# Antibody Fv designs against a GntR-type domain from Agrobacterium vitis

The starting design was an antibody Fv set against the GntR-type helix-turn-helix domain of an uncharacterized Agrobacterium vitis transcriptional regulator, encoded in the TAR-I ttuE-ttuC' intergenic region. All structures and outcomes here were computed from models of the interface, not measured.

Target: AGRVSAAYHAIRNAIRTNVFPPGYQAAEIEIARQLGMSRTPVHEAMARLQEDGLVRILPKKGIIICAL

Starting design: VH: QVQLVQSGAEVKKPGASVKVSCKASGYTSPLFEDHWVRQAPGQGLEWMGRISTLLNLTKYAPRLQDRVTMTRDTSTSTVYMELSSLRSEDTAVYYCARDESGRLIYWGQGTTVTVSS VL: DVVMTQSPLSLPVTLGQPASISCKSSQSLDFDDDYTFLNWFQQRPGQSPRRLIYEASNRASGVPDRFSGSGSGTDFTLKISRVEAEDVGVYYCMQDLQGTGTFGQGTRLEIK

Modelled complex:
């Protein structure tokens, strides 16, 4: 629970601060590695970000950052 | 190509602190980690810690976590490692390294820190 | 803590002959079915280290094809098919499972 929220906010912050610019493709495994998490909470966070319109999930790869 | 240039050699007394800088130039991926690794004379490599792109999250080697701090200044593309309460066994060459996407890694030239009375 | 154990610690080799270095970890370095968090580094005398192998078996950019890595789980091997003079140095395996790193003790490769 806390891990999904932490991953969500970390990715959203990277998007907000343009660390992840629109069109950037971020690999799921690398995000998990940087956060010191398994893939599961990261994937759940990505799903929430997609619901918010901030990313699109690329199956078995990661996310692509949406244009605002 | 990314290049990492470290600050110069330091001589310190026991009990002092040292702060080593590592300045990056060239293109890099948005997702990377900066690591610090040290090597005492005649010894192997010892991983000290890392600082990530995401929220500047840090993880430190347990042996050092009470004495080491890593920070990043994005405006100057510089990462810092500060080691406090220095002891003679902290005498080493200190390297920074940038890991891009787990595949590419770039190393600084090393910074010699000597701790002596 | 993950403990990394290398063998041998000293490896004298005749030029042109193969060399093999073993690395064992105290726990599996496999992450799901997709990644193995095992790296190999080379440090030539007087130089900064460089990565040779990532994810147990992938050569890093610019690394000659005489270097190969293999293994999974807890048992890993670095091989040099034909040792050249420039290969003198110390070789380290390193794990980075869960965001923390550990190096093996190092294997010093020397020319006989």
């Amino acid at each position: 629970a806390g891990r999904v929220s932490a991953a969500y906010h970390a990715i959203r912050n990277a998007i907000r601060t343009n660390v992840f610019p629109p069109g950037y493709q971020a690999a799921e495994i690398e995000i998990a590695r940087q956060l010191g998490m398994s893939r599961t909470p990261v994937h759940e966070a990505m799903a929430r970000l997609q619901e918010d319109g901030l990313v699109r999930i690329l199956p078995k790869k990661g996310i692509i950052i949406c244009a605002l | 190509q990314v290049q990492l240039v470290q600050s110069g050699a330091e001589v310190k007394k026991p009990g002092a602190s040292v702060k080593v800088s590592c300045k990056a130039s060239g293109y890099t991926s948005p997702l990377f980690e900066d690591h610090w690794v040290r090597q005492a004379p005649g010894q192997g490599l010892e991983w000290m810690g890392r600082i990530s792109t995401l929220l500047n999250l840090t993880k430190y080697a347990p042996r050092l976590q009470d004495r080491v701090t890593m920070t990043r200044d994005t405006s100057t593309s510089t990462v810092y490692m500060e080691l406090s309460s220095l002891r003679s066994e902290d005498t080493a060459v200190y390297y920074c390294a940038r890991d891009e996407s787990g595949r590419l890694i770039y190393w600084g030239q090393g910074t010699t820190v000597t701790v002596s009375s | 803590d993950v403990v990394m154990t290398q063998s041998p610690l000293s490896l004298p080799v005749t030029l042109g002959q193969p060399a093999s270095i073993s690395c064992k970890s105290s726990q599996s370095l496999d992450f799901d079915d997709d990644y193995t968090f095992l790296n190999w580094f080379q440090q030539r005398p007087g130089q900064s280290p460089r990565r040779l192998i990532y994810e147990a078996s992938n050569r890093a950019s610019g690394v000659p094809d005489r270097f190969s890595g293999s293994g999974s789980g807890t048992d890993f091997t670095l091989k040099i098919s034909r040792v050249e003079a420039e290969d003198v140095g110390v070789y380290y395996c390193m794990q980075d499972l869960q965001g923390t790193g550990t190096f093996g003790q190092g294997t010093r490769l020397e020319i006989k």

Numbering is sequential along each chain, and binder residues are marked VH or VL.

The first two VH binding loops surrounded target Gln34, hydrogen bonding to it and laying leucines against nearby target Phe20, Ile31 and Leu35. VH Glu33 and Asp99 formed salt bridges with target Arg33. Aromatic side chains in the first VL loop covered target Ile29 and Arg33, while VL Asp32 and Asp34 paired with target Arg39.

## Glutamine in place of VH Glu33

This replacement was predicted to enhance binding greatly, and the design became the incumbent. Glutamine still rested against target Gln34 but gave up the salt bridge to target Arg33. That loss does not explain a gain, though a neutral amide may have been easier to bury near target Glu30.

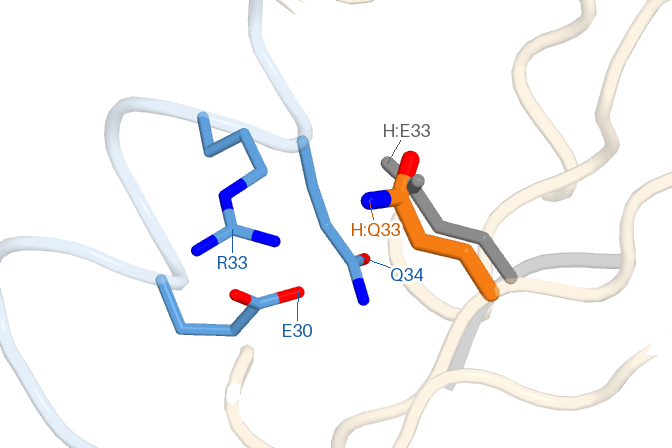
Glutamine (orange) in place of VH Glu33 (gray), with target Glu30, Arg33 and Gln34 in blue. The close-ups each come from a single predicted structure, whose polar contacts are dashed; the description keeps to bonds found in a majority of the models.

## Lysine in place of VH Leu57

The design bearing this lysine was modelled to bind less tightly than the incumbent and was dropped. Both side chains lay against target Leu35, but hydrogen bonds from VH Ser29 to target Tyr24 and from VH Thr53 to target Gln34 disappeared. A charged residue probably suited this nonpolar spot poorly.

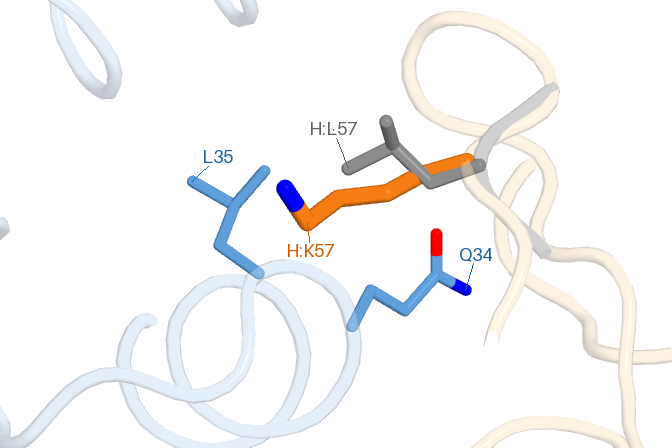
Lysine in place of VH Leu57, with target Gln34 and Leu35.

## Serine in place of VH Thr53

Against the incumbent, the serine design was predicted to be about as good a binder, and it was not adopted. Serine preserved threonine's backbone and side-chain hydrogen bonds to target Gln34, suggesting that the methyl group mattered little. Elsewhere, VL Glu55 gained a salt bridge to target Arg33 while some VH contacts lapsed.

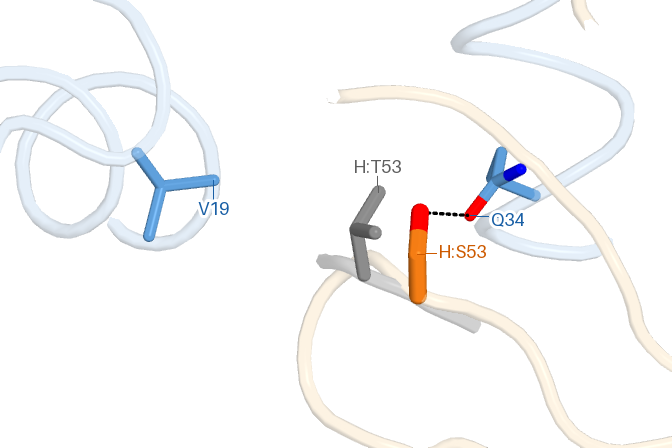
Serine in place of VH Thr53, with target Val19 and Gln34.

## Arginine in place of VH Phe32

The prediction for this arginine was reduced binding, so phenylalanine stayed. Either residue bonded to target Gln34 through its backbone. VL Phe37 lost touch with target Ile29, but VL Tyr35 gained a hydrogen bond to target Arg39, leaving no clear explanation in the contacts.

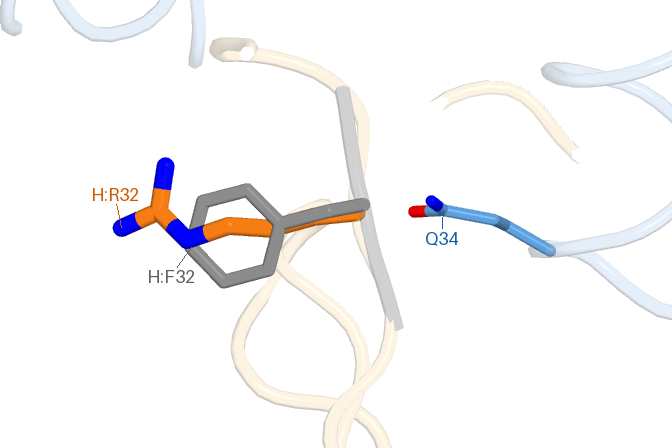
Arginine in place of VH Phe32, with target Gln34.

## Glutamine in place of VL Asp34

With this glutamine, the binder was expected to hold the target about as tightly as the incumbent, which was retained. The salt bridge to target Arg39 became a hydrogen bond. A neutral polar partner apparently sufficed, perhaps because VL Asp32 still supplied a negative charge.

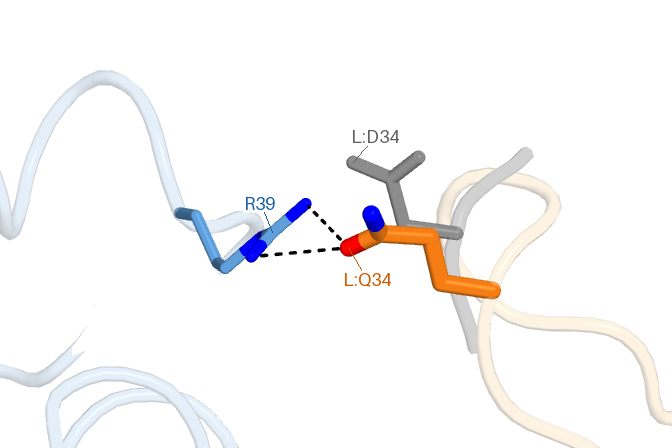
Glutamine in place of VL Asp34, with target Arg39.

## Glutamate in place of VL Asp34

Compared with the incumbent, the glutamate design was computed to bind about equally well, and aspartate stayed. The longer acid kept the salt bridge to target Arg39 and also leaned against that residue, while VH Gln33 gained a hydrogen bond to target Glu30. These additions brought no evident benefit.

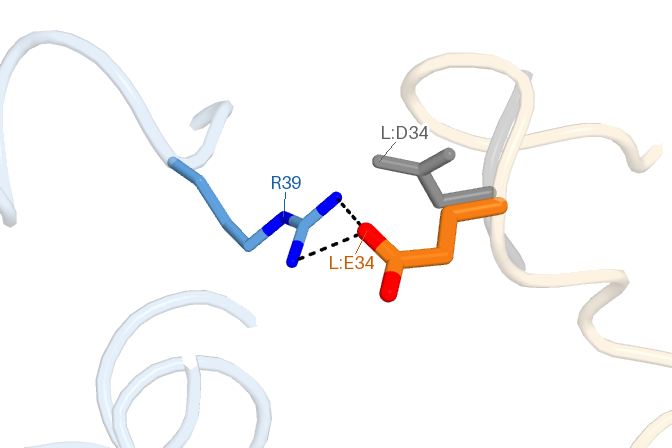
Glutamate in place of VL Asp34, with target Arg39.

## Serine in place of VH Thr53, glutamate in place of VH Asp99 and methionine in place of VL Phe37

Together, these replacements were predicted to enhance binding greatly, and all were carried forward. VH Ser53 only grazed target Gln34 in this model, where threonine had hydrogen bonded. VH Glu99 kept the salt bridge to target Arg33 but approached the like charge of target Glu30. VL Met37 lay against target Ile29 and Arg33, as phenylalanine had. This design alone could not show which replacement was responsible.

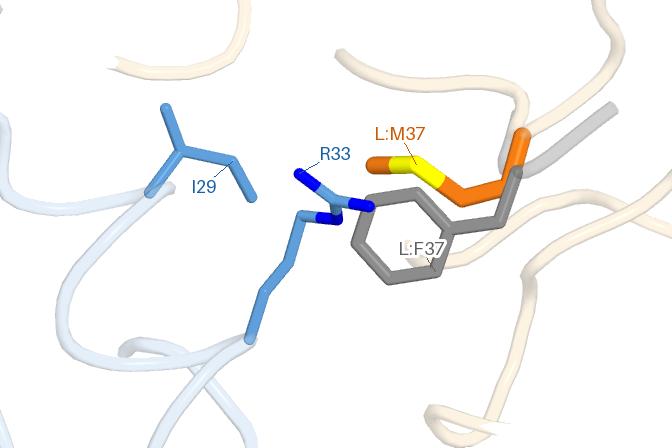
Methionine in place of VL Phe37, with target Ile29 and Arg33.

## Glutamine in place of VH Glu99

The binder carrying this glutamine was modelled to engage less tightly than the incumbent and was set aside. Removing the charge ended the repulsion from target Glu30, but reduced the salt bridge with target Arg33 to a glancing contact. The ion pair was probably worth more than the repulsion cost.

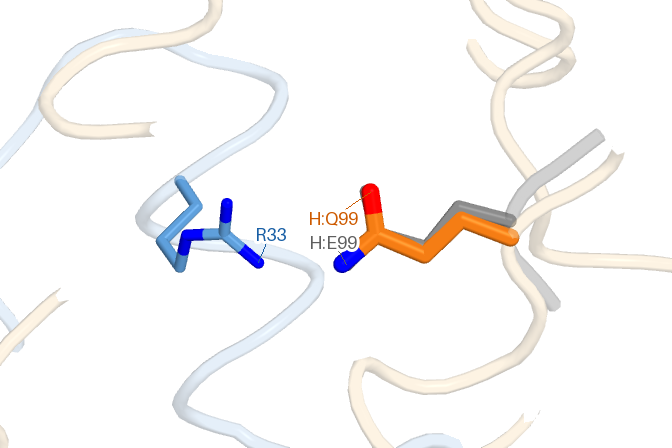
Glutamine in place of VH Glu99, with target Arg33.

## Aspartate in place of VH Ile105

Relative to the incumbent, this design was predicted to be a slightly stronger binder, and it took over. Neither isoleucine nor aspartate at this position in the third VH loop touched the target consistently, so the contacts did not explain the small gain.

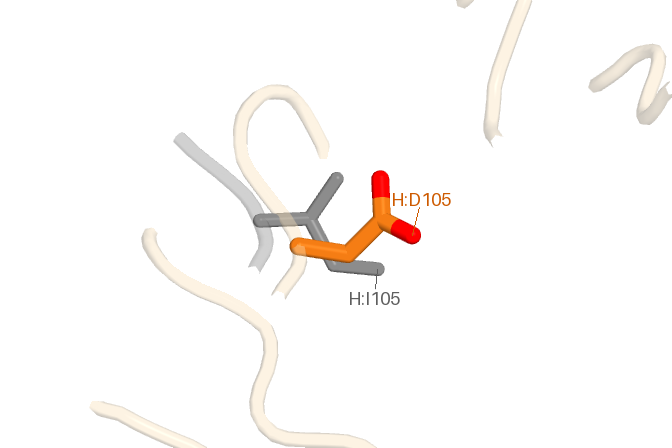
Aspartate in place of VH Ile105, with no target residue near enough to draw.

## Phenylalanine in place of VH Leu54

The computed effect of this phenylalanine was weaker binding, and leucine was kept. The new residue retained leucine's contacts with target Gln34 and Leu35 and also reached target Ala10, Ile11, Ala14 and Phe20. However, VH Ser53 lost the hydrogen bond it made to target Gln34 in the incumbent, and VH Leu55 left target Ala10. The ring may have won its wider reach by displacing its neighbours.

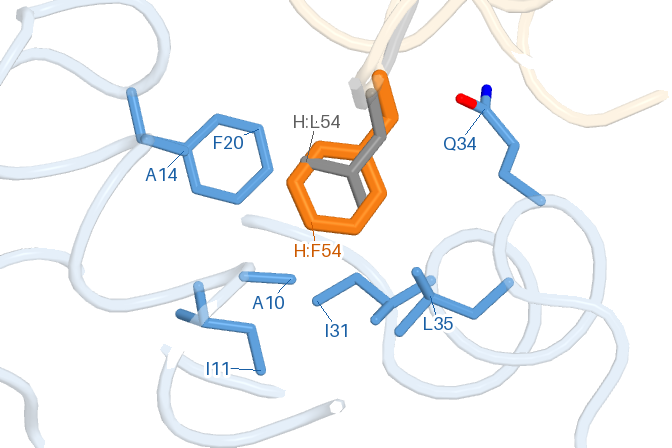
Phenylalanine in place of VH Leu54, with target Ala10, Ile11, Ala14, Phe20, Ile31, Gln34 and Leu35.

## Threonine in place of VH Ser52, leucine in place of VH Ser53 and aspartate in place of VH Gly102

The design bearing these replacements was expected to bind less tightly than the incumbent, and none was kept. VH Thr52 sat against target Gln34 as serine had. VH Leu53 reached target Val19 but could hydrogen bond to target Gln34 only through its backbone. VH Asp102 made no lasting contact, whereas glycine had brushed target Glu30 and Arg33. The individual effects could not be separated.

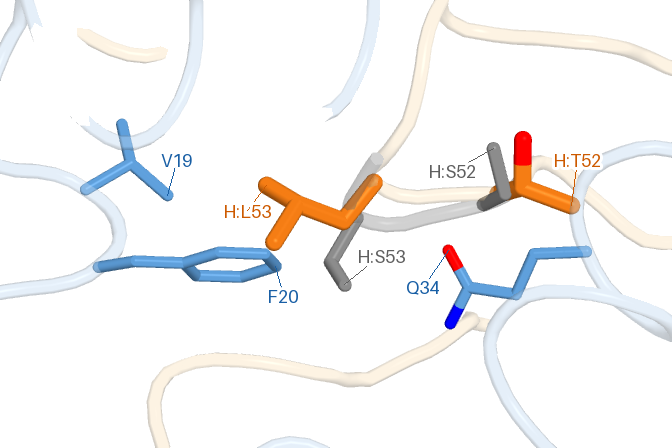
Threonine in place of VH Ser52 and leucine in place of VH Ser53, with target Val19, Phe20 and Gln34.

## Histidine in place of VH Leu57

Beside the incumbent, the histidine design was predicted to be the weaker binder, so leucine remained. Histidine still touched target Leu35 and added a hydrogen bond to its backbone, but other packing was lost, including that of VL Met37 against target Arg33. As with lysine, a more polar residue seemed a poor substitute for leucine.

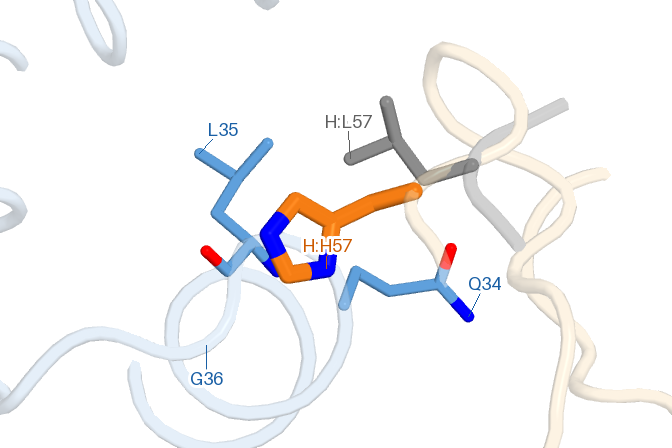
Histidine in place of VH Leu57, with target Gln34, Leu35 and Gly36.

## Phenylalanine in place of VL Met37

Restoring this phenylalanine was predicted to reduce binding greatly, and methionine stayed. Both residues contacted target Ile29 and Arg33, so the difference probably lay in fit, with flexible methionine settling where a rigid ring could not. Packing also shifted in VH, where Gln33 parted from target Gln34. This lone reversal pointed to methionine as an important part of the earlier combined gain.

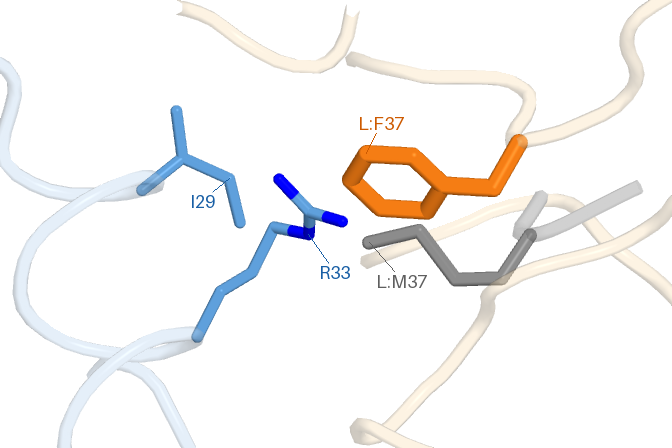
Phenylalanine in place of VL Met37, with target Ile29 and Arg33.

## Valine in place of VH Leu57, lysine in place of VH Gly102 and phenylalanine in place of VL Met37

This combination was modelled to engage the target far less tightly than the incumbent and was discarded. VH Val57 still met target Leu35, and VL Phe37 still met target Ile29 and Arg33. VH Lys102 pressed against target Arg33, which glycine had only skimmed, bringing positive charges together. Phenylalanine alone had already caused a large predicted loss, so the effects of valine and lysine remained uncertain.

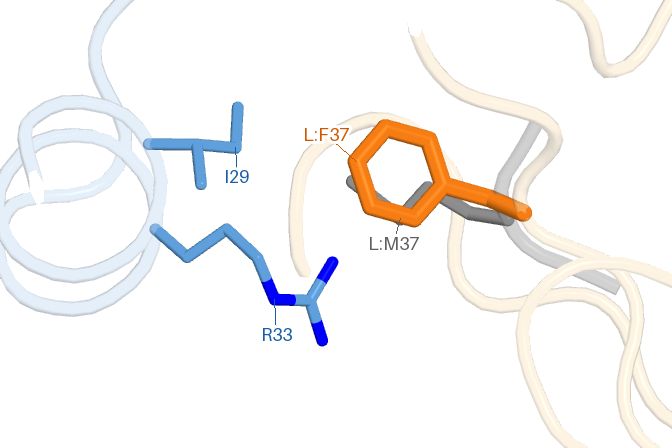
Phenylalanine in place of VL Met37 in the combined design, with target Ile29 and Arg33.

## The final design

The best design was the one that introduced VH Asp105, and it also carried VH Gln33, VH Ser53, VH Glu99 and VL Met37. It was predicted to bind far better than the start, with a confidently modelled interface.

Final design: VH: QVQLVQSGAEVKKPGASVKVSCKASGYTSPLFQDHWVRQAPGQGLEWMGRISSLLNLTKYAPRLQDRVTMTRDTSTSTVYMELSSLRSEDTAVYYCAREESGRLDYWGQGTTVTVSS VL: DVVMTQSPLSLPVTLGQPASISCKSSQSLDFDDDYTMLNWFQQRPGQSPRRLIYEASNRASGVPDRFSGSGSGTDFTLKISRVEAEDVGVYYCMQDLQGTGTFGQGTRLEIK

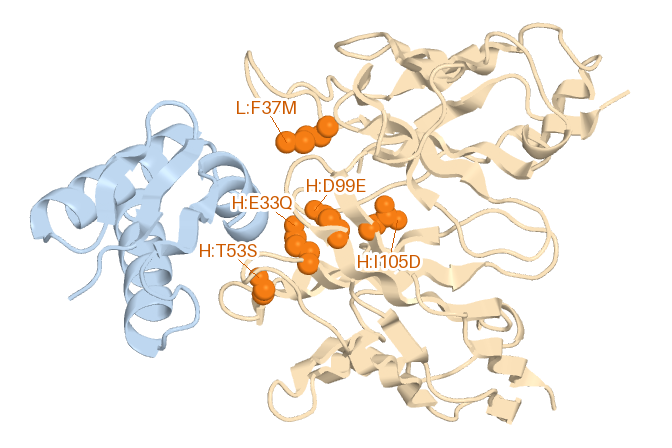
The final complex, with the target in pale blue, the binder in pale orange and side chains that differ from the start as orange spheres.

## What this target wants from a binder

The predictions favored an interface centred on target Gln34, held by the backbones of VH Phe32 and Leu54 and a small hydroxyl side chain at VH position 53. Beside these, neutral glutamine did much better than glutamate at VH position 33. Leucines at VH positions 54 and 57 suited target Leu35, while VH Pro30 and Leu31 covered the patch around target Phe20.

Target Arg33 was best served by an acid at VH position 99, joined in the final model by VL Asp96, and by methionine at VL position 37, which also covered target Ile29. Target Arg39 paired with VL Asp32 and accepted aspartate, glutamate or glutamine at VL position 34.

The predictions argued against phenylalanine at VL position 37 or VH position 54, lysine or histidine at VH position 57, arginine at VH position 32, and removing the charge at VH position 99. They favored side chains that fitted their surroundings over ones that merely touched more of the target.